Client: Which surface does my nanobody cover on this LuxR family transcriptional regulator from Trinickia?

Target: MSNSNEPYRGVSFPPRDADIHVEMANEPPAAFTPLTDREFMVLDWLKEGKTNWEIAAILGISERTVKFHVANIRSKLSASSRSHAVALAYSHNLIKR

Starting nanobody: QVQLQESGGGLVQAGGSLRLSCAVSGSVSDLDRMDWYRQAPGKQRELVASLSEDGRTLYADSVKGRFTITRDNAKNTVYLQMNSLKPEDTAVYYCHAIQDDDGEPGTDIDYWGQGTQVTVSS

Co-folded model of the target and the binder:
């Protein structure tokens, strides 16, 4: 992940999208850890554009607990953001439009 | 330990108003969210309104524009102002609170009141 030996850059735009993904693109797709039932429920509301707080109210849990589930979903899907997690969930057929 | 006590329920004509109160006592600092739920006979309990510690709100579609959740921090009391009441608002209304105890995620503590009856006659 780290590119500690890279030369200086002007306005730094990391080459990470291409660099990291090129290395992974040459490997077979790795299996990801399955989502729990609670994580699926959170993911369903993420796709609807609900904020963590709204999801917390809907599910009857704390916002911190929702943040924990979102972090786990992102980790399990190797997503860099909430929006990326939703996109990956669609591409892996974990959710429907 | 947090305790919740609802009051202000009763019988009201359709089109009328009521204000429910939820008195919060005990170790009341840092509750993350306060909610009102309701349960009509033969139905599942449903979320009515939520208020976060920092003032964000969420309302069920069936009550938007008619109900308002507020908090009086000086009195440690959460209110549900219910206007333009309809017979379908008839239910037992419950106060609910969520506390993040700063422990491991997923160890939230929730508290429930005993409920107060609201009956709206046509």
């Amino acid at each position: 992940m780290s590119n500690s030996n890279e030369p200086y850059r002007g306005v730094s735009f990391p080459p990470r999208d291409a660099d990291i993904h090129v290395e992974m693109a040459n490997e077979p797709p790795a299996a990801f850890t399955p989502l729990t039932d609670r994580e699926f429920m959170v993911l369903d509301w993420l796709k609807e554009g609900k904020t963590n707080w709204e999801i917390a109210a809907i599910l009857g849990i704390s916002e911190r607990t929702v943040k924990f589930h979102v972090a786990n979903i992102r980790s399990k899907l190797s997503a860099s953001s909430r929006s990326h997690a939703v996109a990956l969930a669609y591409s892996h057929n974990l959710i429907k439009r | 330990q947090v305790q919740l006590q609802e009051s202000g329920g009763g019988l009201v004509q359709a089109g009328g108003s009521l204000r429910l109160s939820c008195a919060v006592s005990g170790s009341v600092s840092d509750l993350d969210r306060m909610d009102w739920y309701r349960q009509a006979p033969g139905k599942q309990r449903e979320l009515v309104a939520s208020l976060s510690e920092d003032g964000r709100t969420l309302y069920a579609d069936s009550v938007k524009g008619r109900f308002t959740i507020t908090r009086d921090n000086a009195k440690n009391t959460v209110y549900l102002q219910m206007n333009s009441l309809k017979p379908e608002d008839t239910a037992v209304y419950y106060c609910h609170a969520i506390q993040d105890d700063d422990g491991e995620p997923g160890t939230d503590i929730d508290y429930w009141g005993q409920g107060t009856q609201v009956t709206v006659s046509s």

Consultant: It covers parts of two helices, W53 to A57 and E63 to F68, and the loop between them, G60 to S62. Numbering runs sequentially along each chain, with no antibody scheme. Every structure and outcome here is computed, not measured.

Client: Binder R33, in CDR1, lies against target W53 and A57 and hydrogen-bonds to the backbone of A56 and I61. Does the binder attach better after R33G?

Consultant: No, it is predicted to attach far less well, with no reliable placement. Glycine removes the side chain that spans helix and loop, which probably costs an anchor.

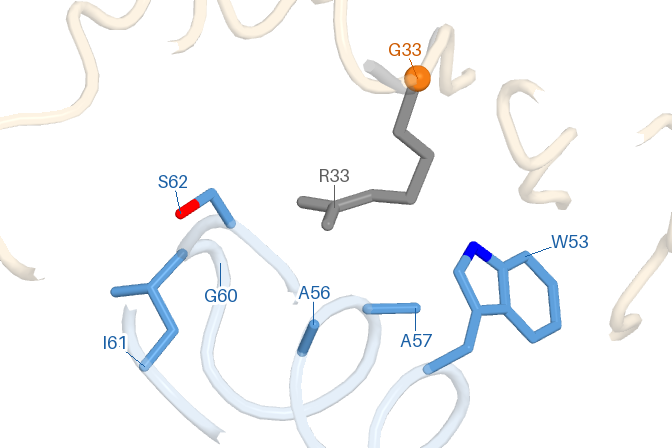
R33G overlaid on the earlier pose near target W53, A57 and I61, with old side chains gray, new ones orange and target residues blue. The close-ups each come from a single predicted structure, whose polar contacts are dashed; the text follows the consensus of the predictions, so the two can differ.

Client: Could R56I+H96L give a tighter hold? Binder R56, in CDR2, rests on target W53 and salt-bridges E63, while H96, in CDR3, grazes G60.

Consultant: No, the predicted hold is far looser, and the pose uncertain. Isoleucine cannot pair with E63, a plausible cause, though H96L may contribute.

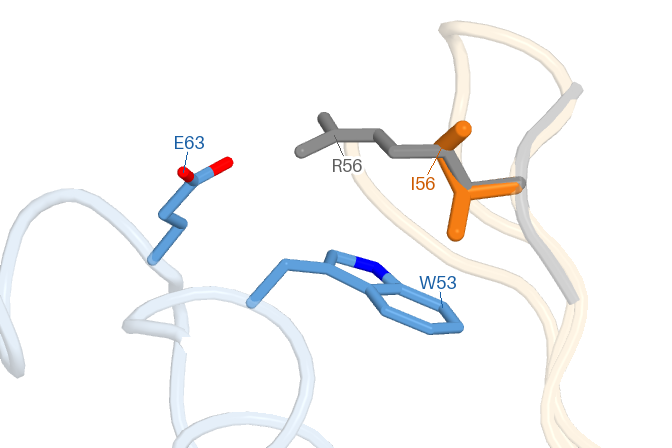
R56I overlaid on the earlier pose, with target W53 and E63.

Client: What does R33K+I98V+T107V do to the interaction? Besides R33, it changes CDR3 residues I98, which meets target I61 and S62, and T107, which has no steady contact.

Consultant: It tightens the predicted interaction and becomes the template, the best design so far and the base for further swaps. K33 lies against W53, A57 and I61 without arginine's hydrogen bonds, V98 keeps both contacts, and V107 brushes T65. Binder T57 gains a backbone hydrogen bond to W53, while G103 and G106 lose theirs to R64 and T65. The binder may be reseating, but no single swap can be credited.

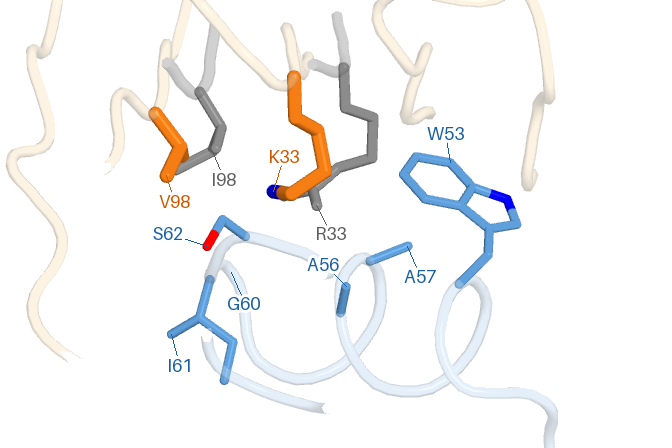
R33K and I98V beside target W53, A57, I61 and S62.

Client: Would you expect K33M to help engagement, given that lysine's contacts with target W53, A57 and I61?

Consultant: No, it is expected to hinder engagement. Methionine adds A56 and G60, but binder T57 loses its bond to W53. Extra contact apparently doesn't make up for losing the charged tip.

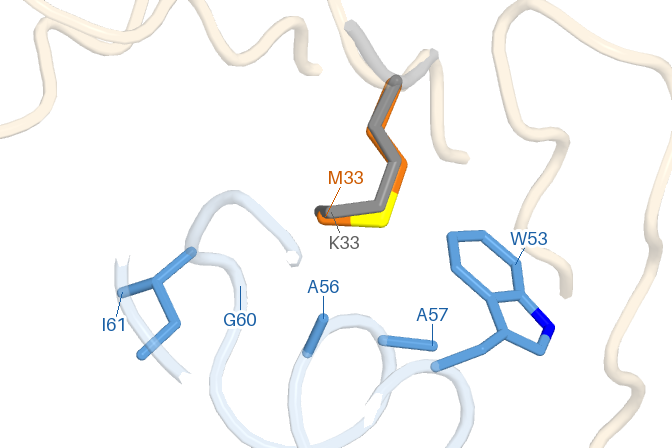
K33M among target W53, A56, A57, G60 and I61.

Client: Does it attach better after L51I+S52L+D108E? In CDR2, L51 skims target W53 and S52 sits against it. In CDR3, D108 hydrogen-bonds to target S62 and T65.

Consultant: No, predicted attachment is far poorer, and no dependable pose emerges. Leucine could crowd W53, or glutamate could overshoot aspartate's partners.

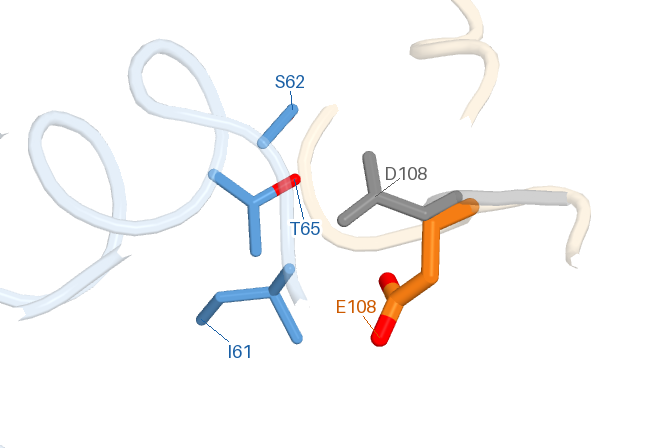
D108E overlaid on the earlier pose near target I61, S62 and T65.

Client: Could K33Y, putting a ring where lysine meets target W53, A57 and I61, tighten the hold?

Consultant: No, the modelled hold is looser. Yet tyrosine adds A56 and G60 and hydrogen-bonds to the A56 and I61 backbone, while binder D101 gains a bond to R64. Those contacts don't explain the drop, though again the positive charge is gone.

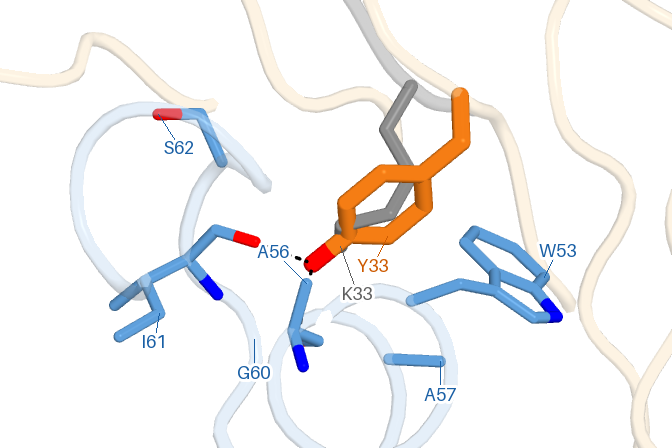
Target W53, A56, A57 and I61 around K33Y.

Client: What does M34V do? That CDR1 methionine has no steady target contact.

Consultant: It tightens the computed interaction, and this candidate becomes the template. Valine makes no steady contact either, but neighbouring K33 now reaches target A56, and binder D32 loses its contact with S62. The effect is probably indirect, through the positioning of CDR1.

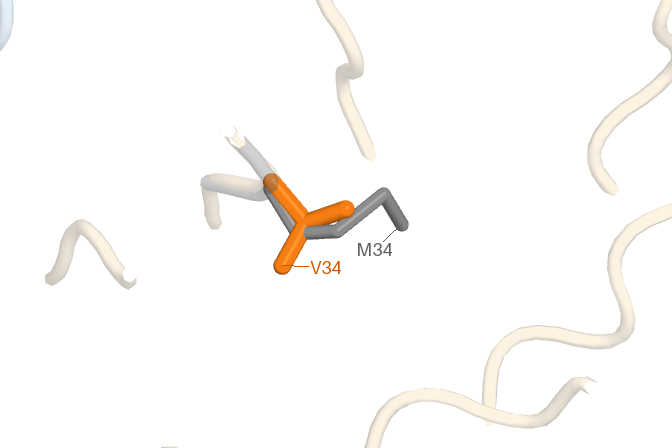
M34V, with no target residue close enough to draw.

Client: Should L51H+R56P+D100G help engagement? L51 skims target W53, R56 meets W53 and E63, and D100, in CDR3, salt-bridges R64.

Consultant: No, it should hinder engagement greatly, and the prediction settles on no clear placement. Two salt bridges become impossible, and proline and glycine may disturb their loops, but the causes can't be separated.

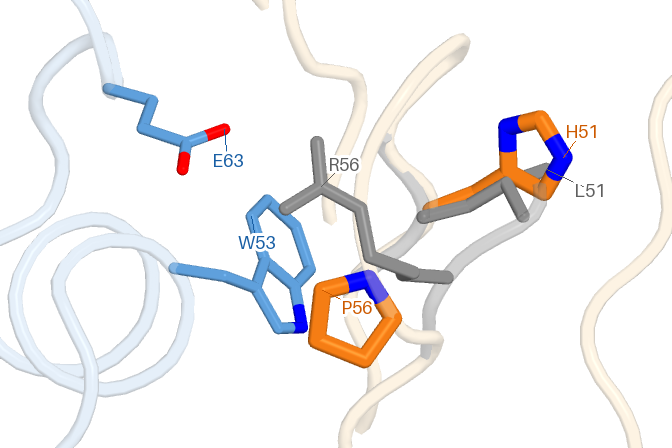
R56P and L51H overlaid on the earlier pose, with target W53 and E63.

Client: Does it attach better after K33I+V98W? K33 now spans target W53, A56, A57, G60 and I61, and V98 lies against I61 and S62.

Consultant: No, it is predicted to attach much less well, with no trustworthy pose. Isoleucine lacks lysine's reach and charge, and tryptophan may be too bulky against the target's loop.

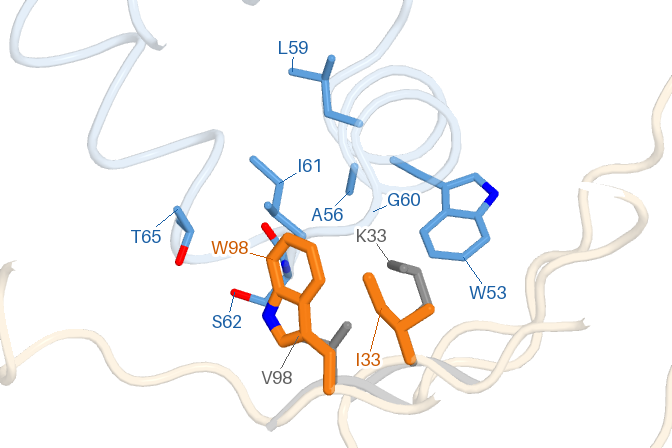
K33I and V98W overlaid on the earlier pose near target W53, I61 and S62.

Client: Could R56W+L58G+D108H give a tighter hold? R56 pairs with target E63, CDR2's L58 covers E54 and A57, and D108 bonds to S62 and T65.

Consultant: No, the computed hold is far looser, and the placement unresolved. The swaps remove a charge pair, strip a hydrophobic contact and alter a hydrogen-bonding group. Any might suffice.

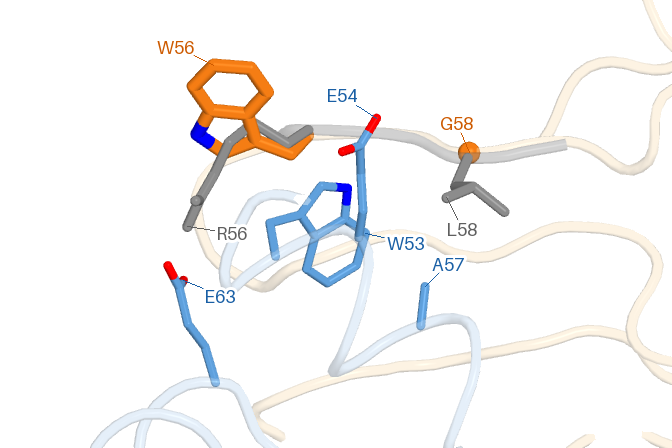
R56W and L58G overlaid on the earlier pose beside target W53, E54, A57 and E63.

Client: What does R56W+T57L do? Both CDR2 residues contact target W53, T57 through its backbone, and R56 also pairs with E63.

Consultant: It greatly loosens the predicted interaction, leaving no credible pose. Leucine could in principle keep a backbone bond, so suspicion falls on losing arginine, although that swap is never tried alone.

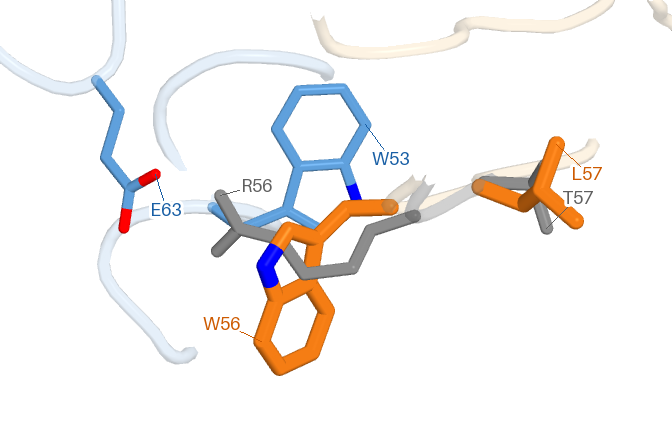
R56W and T57L overlaid on the earlier pose, with target W53 and E63.

Client: Would you expect D100A+D102P to help? Both CDR3 aspartates salt-bridge target R64.

Consultant: Yes, it is expected to help, and it becomes the template. A100 still rests against R64, P102 has no steady contact, and K33 loses G60. So those salt bridges look dispensable. Exposed charge pairs often contribute little, and proline may steady the loop, but the contacts don't explain the gain.

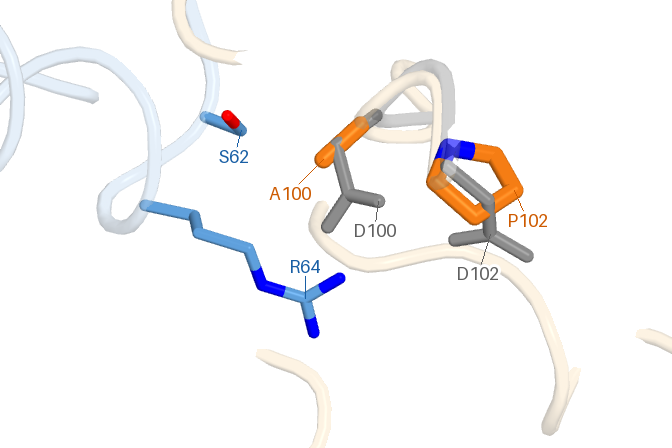
D100A and D102P near target S62 and R64.

Client: Does it attach better after D32N+V107R+D108S? D32, in CDR1, grazes target S62 and R64, V107 brushes T65, and D108 bonds to S62 and T65.

Consultant: No, modelled attachment is far weaker. N32 meets S62, R107 makes a backbone bond to T65, and S108 keeps aspartate's partners and adds I61, although K33 loses I61. With the bonds surviving, charge may matter: two acids go and an arginine arrives near target R64.

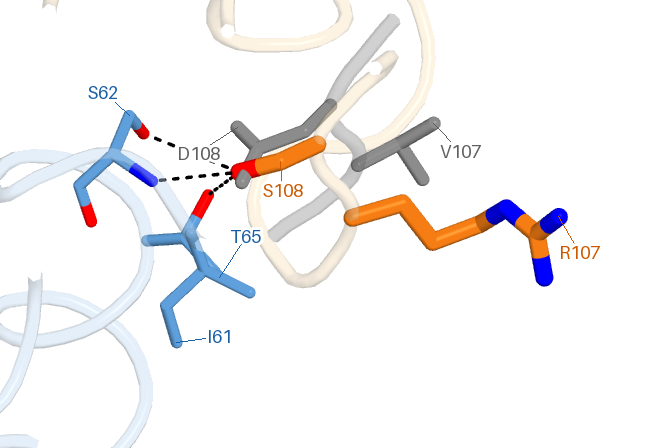
D108S and V107R beside target I61, S62 and T65.

Client: Could D30S+Q99R+E104I tighten the hold? None of these residues, one in CDR1 and two in CDR3, steadily contacts the target.

Consultant: No, the predicted hold stays similar, so the template stands. The replacements make no steady contact either, which probably explains why these charge changes are tolerated.

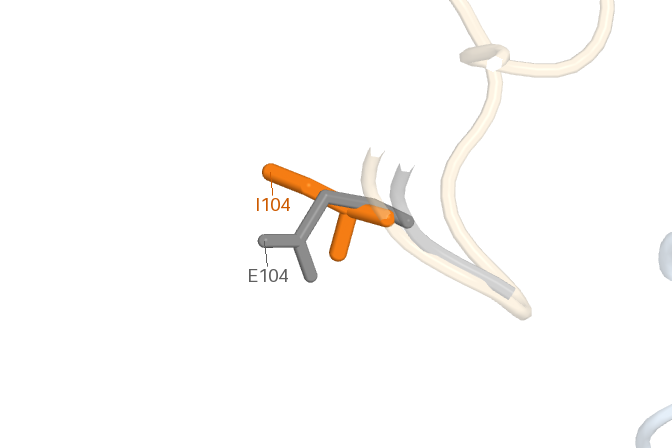
E104I, with the old binder laid onto the new pose and no target residue close enough to draw.

Client: What does S50F+L51I+D108H do? CDR2's S50 sits against target W53 and A57, L51 skims W53, and D108 bonds to S62 and T65.

Consultant: It loosens the predicted interaction severely, and the binder's position becomes unclear. Phenylalanine may not fit where serine does, and histidine is a poor mimic of aspartate.

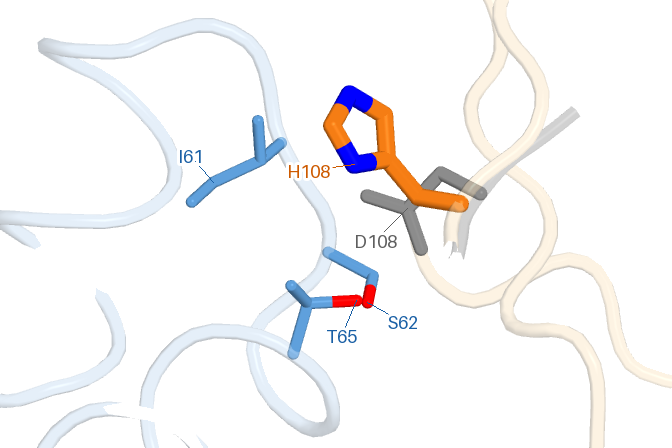
D108H near target I61, S62 and T65.

Client: Should L51N+A100V help engagement? L51 only skims target W53, and A100 rests against R64.

Consultant: No, it is expected to hinder engagement badly. Both replacements keep those same contacts, so the interface offers no explanation. Asparagine might unsettle CDR2's hydrophobic support, or branched valine might strain CDR3.

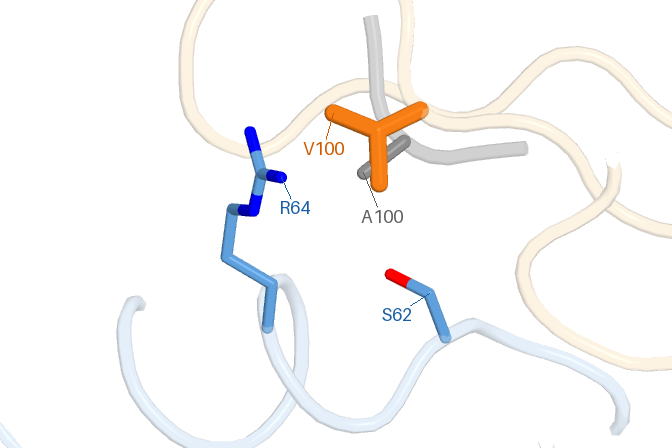
A100V beside target S62 and R64.

Client: Does it attach better after K33G+A100T? K33 lies across target W53, A56, A57 and I61, while A100 meets R64.

Consultant: No, predicted attachment is far worse, with no convincing pose. Glycine at 33 is already damaging alone in the starting design, so it is the likelier cause, though threonine may add to it.

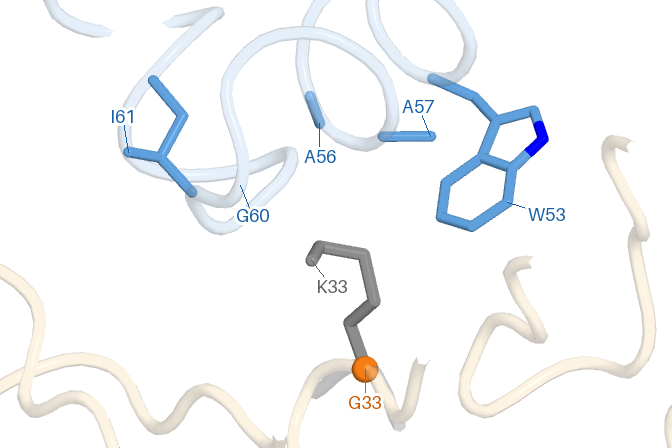
K33G amid target W53, A56, A57, G60 and I61.

Client: Which design comes out best overall?

Consultant: The one carrying R33K+M34V+I98V+D100A+D102P+T107V. It is predicted to bind far better than the start, with a moderately confident interface.

Final nanobody: QVQLQESGGGLVQAGGSLRLSCAVSGSVSDLDKVDWYRQAPGKQRELVASLSEDGRTLYADSVKGRFTITRDNAKNTVYLQMNSLKPEDTAVYYCHAVQADPGEPGVDIDYWGQGTQVTVSS

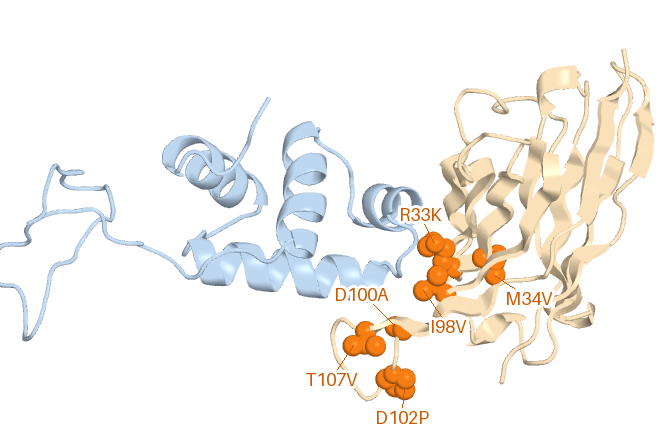
The whole final complex, target pale blue and binder pale orange, with side chains that differ from the start as orange spheres.

Client: So what does this target want from a binder?

Consultant: The predictions favor a long, positively charged side chain at binder position 33, lying across target W53, A56, A57 and I61. Lysine fares better there than methionine or tyrosine, despite their extra contacts, and glycine is especially poor. Valine is favored next door at 34.

On the first helix, the preferred design has small serines at 50 and 52 against W53, a T57 backbone bond to it, and leucines at 47 and 58 on A57, with R56 reaching target E63. In CDR3, it has compact V98 on I61 and S62, A100 on R64, P105 on F68, and D108 hydrogen-bonding to S62 and T65. Salt bridges to R64 appear unnecessary.

The predictions argue against bulk at 50, 52 or 98 and against replacing L51, R56 or D108, though that evidence comes entirely from combined swaps.